Mutations in a nanobody designed against a lipocalin-like protein

The target is a lipocalin-like domain-containing protein from Betaproteobacteria.

Target sequence: MKIITRNFLLVAVLLSLSNLASALDDRLVGNWQGQRNKDGKCSYMAWTMKRSLDGKFEIAFYKNPEKTQLLNEERGQWETKGDKISLTTEGVPTPDVYTYTFTDNDTVHVSAIERDPSADCMADYEFTDHRVKP

Starting nanobody, numbered sequentially rather than by an antibody scheme: QVQLVESGGGSVQPGGSLRLSCVVSGYTVSKLYTGWFRQVPGKGLEWVSGIHGILGSTYYADSVKGRFTISQDNAKNTVYLQMNSLKPEDTAMYYCAARPVRLRGARPYDYWGKGTQVTVSS

Co-folded model of the target and the binder:
Amino acid sequence: MKIITRNFLLVAVLLSLSNLASALDDRLVGNWQGQRNKDGKCSYMAWTMKRSLDGKFEIAFYKNPEKTQLLNEERGQWETKGDKISLTTEGVPTPDVYTYTFTDNDTVHVSAIERDPSADCMADYEFTDHRVKP
Amino acid sequence: QVQLVESGGGSVQPGGSLRLSCVVSGYTVSKLYTGWFRQVPGKGLEWVSGIHGILGSTYYADSVKGRFTISQDNAKNTVYLQMNSLKPEDTAMYYCAARPVRLRGARPYDYWGKGTQVTVSS
């Protein structure tokens, strides 16, 4: 009976760890906004992000601060694991992975783990989102 | 299935010009960030140029600034690299690569062509 007990414990531990690894950080749920191009090297851009408890996200990008001139919309699935958030955007084969840190309940700093070596705007890799109140 | 097909490579004397084409199927170029890379045998990949499909901005490695021009034709779903004032050190296999635009949090390229050879010699 020792072998059966040992095997049961290993399976239970593995299943428990697997389930914990896929939890969502509820603090990231809701409506968020941000912007970039404060230095003038990058084109201006503003965005609104919505994350839902069902693991879906929608983000809209605008070329003006009034958010009347849409550039693009992206949608997909989001999940967290530890201090990392992953976005799997529809039509994109590879998820985008970021580290995130709350500076207060309504402010999160986000940093891309992988970076494109192209001569892009550096503000594409680190940004701050603020919670939008109803 | 997304495919990137390069063409326009060949042999040319120093000071000459070539235009490379990257025809994209399975994705619209106006939703891609498309770039050109090159590789000399025994060396790593070198990024050459890129074009942002949504913003229209263009970018160049220092080694090609003023000589190469990247452009995009949305109607033909094609990205071009006009290469002028070619030098022997421009000899390489040139690859087209693309990634879907995410307007923040750029990532490594998802789609790659098989390459087209450019040879600059007397």

All structures and outcomes here are computational predictions, not experimental measurements.

The first variant, R104A in CDR3, is predicted to be strongly deleterious. The binder's Arg104 lies against the target's Trp47, Ile59, Phe61 and Phe127 and forms a salt bridge with Asp129, despite the nearby positive charge of Arg51. Alanine only grazes the target, and the pose shifts. This site probably needs a long side chain that reaches past the hydrophobic residues to the acid.

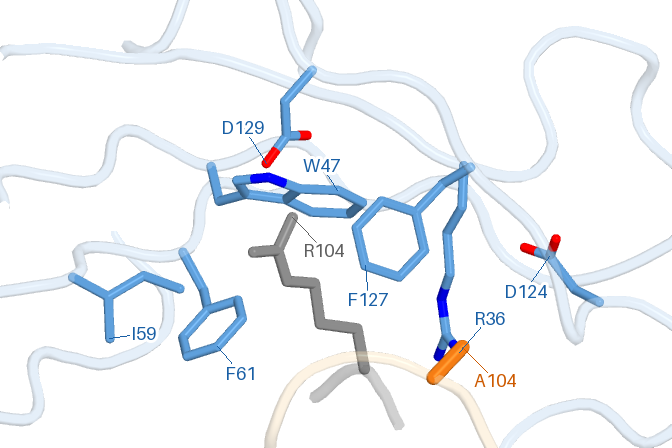
R104A with target Trp47, Phe61, Phe127 and Asp129, showing the old side chain in gray, the new in orange and target residues in blue. These views use one predicted model apiece and draw its polar contacts as dashes; the discussion ignores those that don't recur across predictions.

With Y33D/R99E/Y109T, predicted affinity decreases sharply. In the starting design, Tyr33 of CDR1 hydrogen-bonds to target Asp120, while in CDR3 Arg99 pairs with target Asp116 and Asp120, and Tyr109 hydrogen-bonds to target Ser118. The variant has no reliable pose. Placing acids opposite an acidic loop plausibly causes repulsion, although the mutations cannot be judged separately.

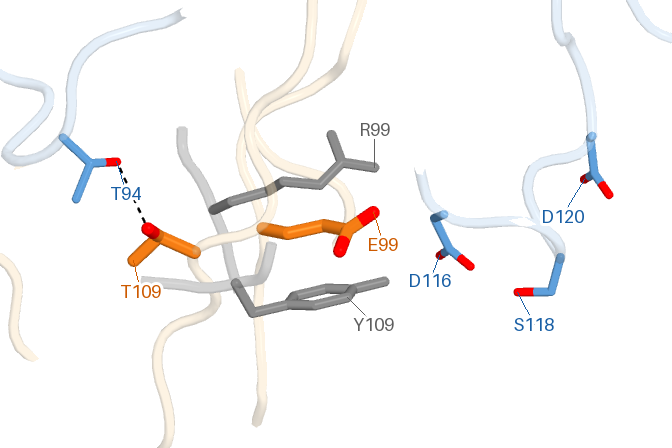
Y109T and R99E with target Asp116, Ser118 and Asp120.

I54N/L103V/R104M is much less likely to bind, by the model. It changes the binder's Ile54, which rests on target Asn72 from CDR2, and Leu103, which meets target Met45, Phe61 and Leu71. It also removes the charge of Arg104. No dependable complex emerges, so lost packing and the lost salt bridge are only candidate explanations. The starting design remains the current lead.

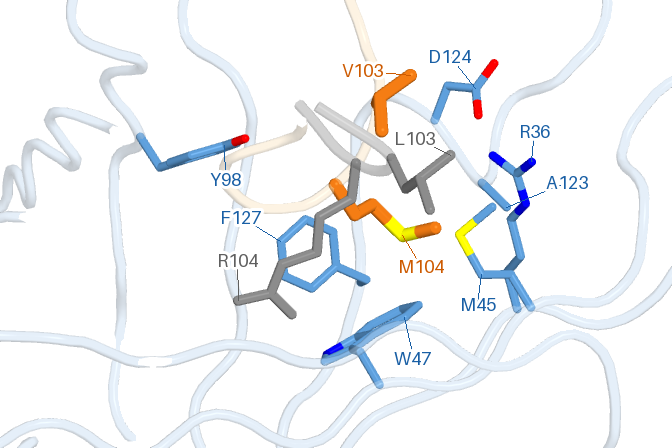
R104M and L103V with target Met45, Trp47 and Phe127.

S57D/R102T/P108D is predicted to be beneficial and becomes the current lead. In CDR2, Asp57 hydrogen-bonds to target Ser43, where serine had no stable partner. In CDR3, Thr102 trades arginine's salt bridge with target Asp96 for a hydrogen bond, keeps the packing on Glu74 and Val92, and adds Thr89. Binder position 108 only brushes target Glu114, before and after. The backbone of the binder's Arg104 also gains a hydrogen bond to target Tyr98, while some other contacts lapse. No single mutation can take the credit.

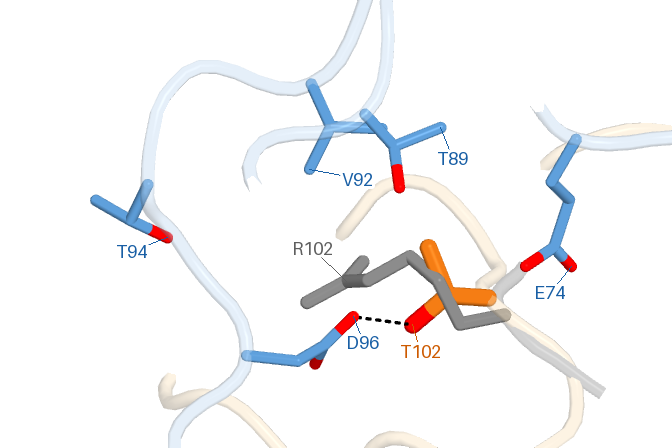
R102T with target Glu74, Thr89, Val92 and Asp96.

On this new lead, the predicted effect of R104I is negative. Isoleucine finds the target's Tyr98, Tyr125 and Phe127, but gives up Trp47, Phe61, the backbone bond to Tyr98 and the salt bridge with Asp129. The pose moves, and the binder's Arg99 parts from target Asp116. Hydrophobic packing alone appears an incomplete substitute for arginine.

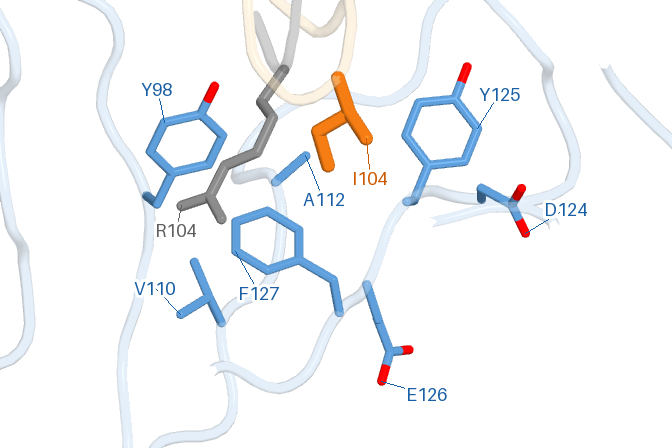
R104I with target Tyr98, Tyr125 and Phe127.

The CDR3 mutation A106S is predicted to be neutral. Alanine sits against the target's Arg115 and Tyr125. Serine keeps Tyr125 and replaces the Arg115 contact with a hydrogen bond to the backbone of Glu114. Either small residue seems to fit, perhaps because the new bond only offsets the lost packing. Ala106 stays in the lead.

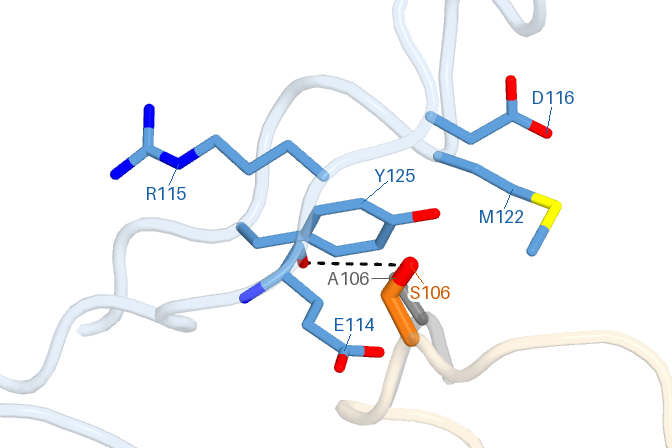
A106S with target Glu114, Arg115 and Tyr125.

Predicted affinity decreases steeply with T102L. Leucine still touches the target's Thr89 and Val92, but it loses Glu74 and lies against Asp96 without the hydrogen bond that threonine made. Both arginine and threonine offer this carboxylate a polar partner, so covering it with a hydrocarbon side chain is a likely source of the penalty.

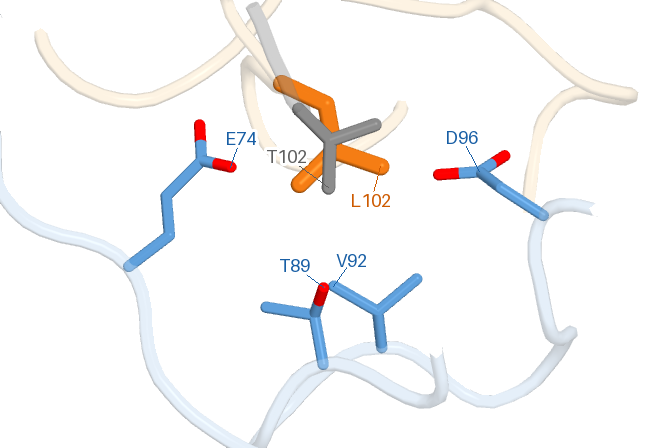
T102L with target Glu74, Thr89, Val92 and Asp96.

For T102N/L103M/R104M, the predicted effect is strongly negative. Asn102 preserves the hydrogen bond to target Asp96 but none of threonine's packing. Met103 moves onto the target's Trp47, Ile59, Phe61 and Phe127, much of the surface Arg104 covered, and the backbone bond to Glu74 disappears. Met104 turns toward target Tyr98, Val110, Ser111 and Ala112, with no salt bridge. The loop thus finds hydrophobic partners but loses polar anchors, which may explain the combined result.

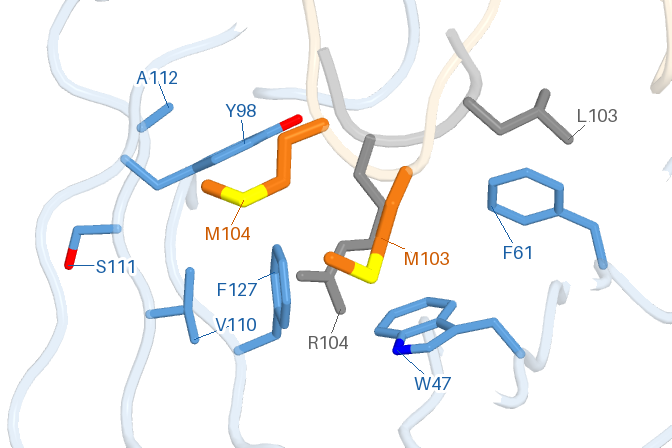
R104M and L103M with target Trp47, Phe61, Tyr98, Val110 and Phe127.

H52N, in CDR2, is more likely to bind, by the model, and joins the current lead. Neither histidine nor asparagine makes a persistent contact with the target, and the binder's Arg107 even loses a hydrogen bond to target Thr94. The contacts do not explain this gain, though an indirect effect on the loop's shape is possible.

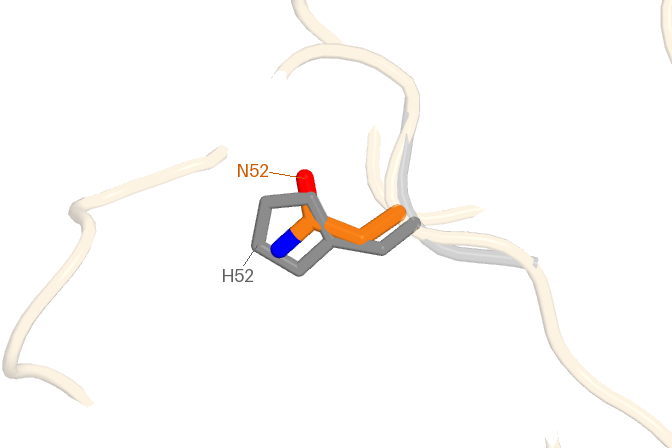
H52N, with no target residue near enough to be drawn.

Y59K/R99Y/Y109K is predicted to be highly deleterious. In the lead, Tyr59 of CDR2 only skims target Ser118 and Cys121, Arg99 pairs with target Asp116, and Tyr109 hydrogen-bonds to target Ser118. The variant cannot be placed with confidence. Adding lysines does not rescue it, which suggests that this acidic loop needs well-positioned partners more than extra positive charge.

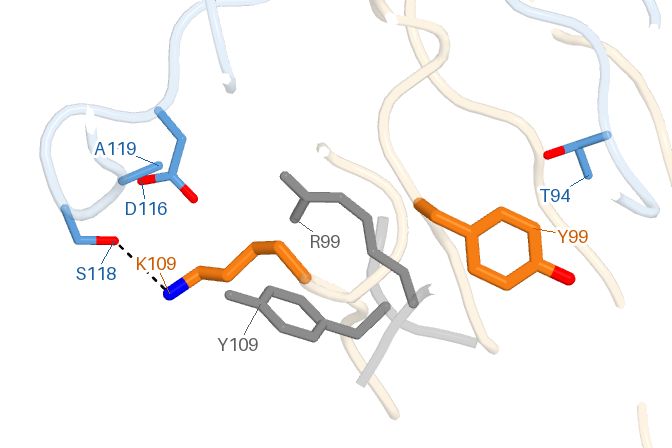
Y109K and R99Y with target Asp116, Ser118 and Ala119.

L103P brings a large decrease in predicted affinity. Proline still contacts the target's Met45 and Phe61, but the backbone hydrogen bond to Glu74 is gone, consistent with proline's lack of an amide hydrogen. The CDR1 residues Tyr27 and Lys31 also lose their hydrogen bonds to target Gly91 and Asn72. The backbone at position 103 seems to matter alongside its hydrophobic side chain.

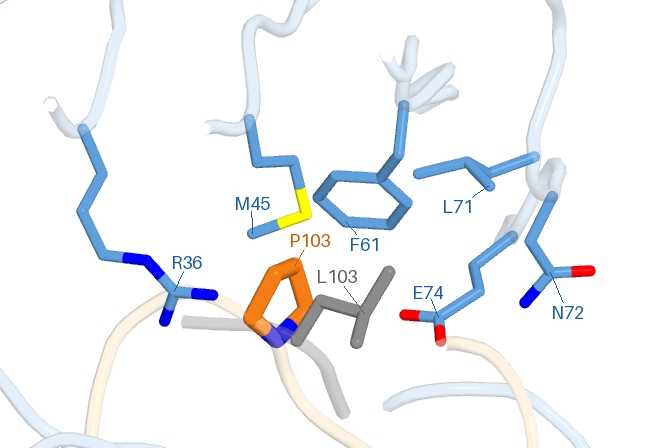
L103P with target Met45, Phe61 and Glu74.

R107K, in CDR3, is predicted to be neutral. Arginine stretches along the target's Val92, Thr94 and Pro95 and forms a salt bridge with Asp96. Lysine instead lies against target Asp116 and pairs with Asp124, while the binder's Arg99 loses its own bridge to Asp116. With several acids within reach, either basic residue can apparently find a partner. The lead keeps Arg107.

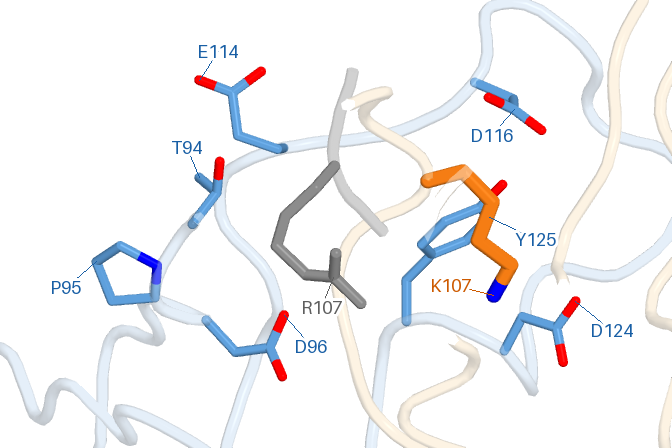
R107K with target Thr94, Pro95, Asp96, Asp116 and Asp124.

By the model, D57F/L103P/R104M is far less likely to bind. Phenylalanine cannot reproduce the hydrogen bond from the binder's Asp57 to target Ser43, and methionine cannot pair with target Asp129 as Arg104 does. No credible pose is found. L103P is already very unfavorable alone, so the result says little about the other mutations.

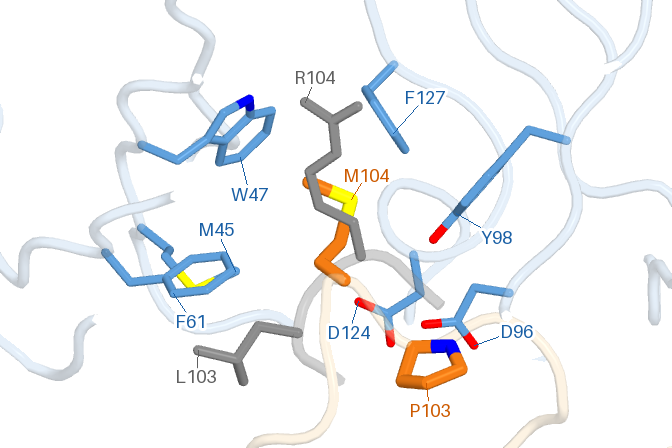
R104M and L103P with target Met45, Trp47, Phe61 and Phe127.

The predicted effect of L55P, in CDR2, is markedly negative. Leucine packs against target Leu71, whereas proline hardly reaches it, and the binder's Lys31 loses its hydrogen bond to target Asn72. Loss of the hydrophobic contact, a constrained loop backbone, or both could be responsible.

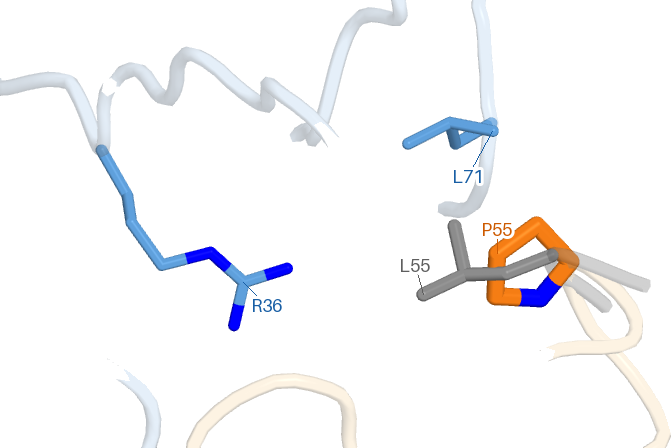
L55P with target Arg36 and Leu71.

R104K is predicted to be strongly deleterious. Lysine retains the salt bridge with target Asp129, the backbone bond to Tyr98 and the packing on Trp47, Phe61 and Phe127, though it no longer touches Ile59. These modest changes do not account for so large an effect. Arginine's flat guanidinium group may suit the aromatic site better than a compact amine. Charge is evidently not enough, since uncharged isoleucine cost less on the previous lead.

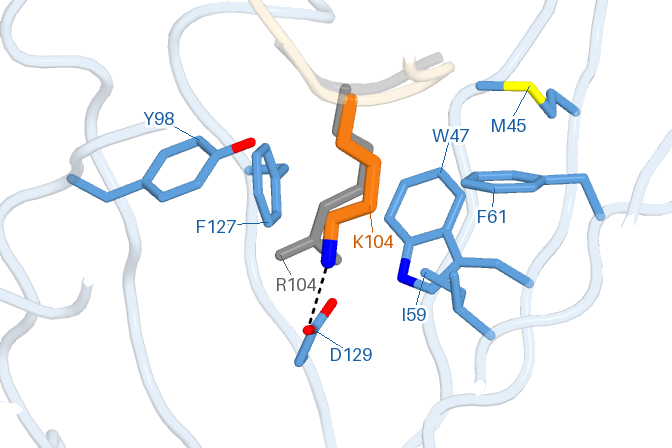
R104K with target Trp47, Ile59, Phe61, Phe127 and Asp129.

The best design overall carries H52N/S57D/R102T/P108D. Its interface is modelled with confidence, and it is predicted to be much more likely to bind than the starting nanobody.

Final sequence: QVQLVESGGGSVQPGGSLRLSCVVSGYTVSKLYTGWFRQVPGKGLEWVSGINGILGDTYYADSVKGRFTISQDNAKNTVYLQMNSLKPEDTAMYYCAARPVTLRGARDYDYWGKGTQVTVSS

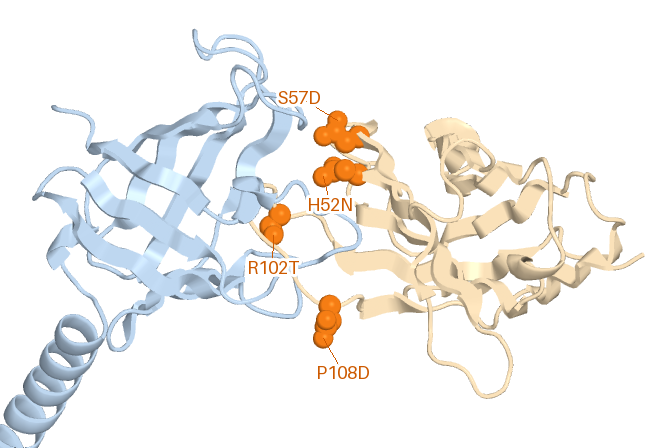
The final complex, with the target in pale blue, the binder in pale orange and the mutated side chains as orange spheres.

Against this target, the predictions favor a binder anchored by CDR3 positions 102 to 104. Position 104 favors arginine, set among the target's Trp47, Ile59, Phe61 and Phe127 and paired with Asp129. Position 103 suits leucine, which covers target Met45 and Phe61 while its backbone bonds to Glu74. Position 102 suits threonine, which combines close packing with a hydrogen bond to target Asp96.

Around this core, the favored design has Leu55 against target Leu71 and, for reasons the contacts leave open, asparagine at position 52. Asp57 bonds to target Ser43, and Tyr33, Arg99 and Tyr109 engage the target loop bearing Asp116 and Ser118, although these positions were changed only in combination. Binder position 106 accepts alanine or serine, and position 107 arginine or lysine. The predictions argue against replacing Arg104, even with lysine, and against leucine at 102, proline at 55 or 103 and, more tentatively, acids facing the target's acidic loop.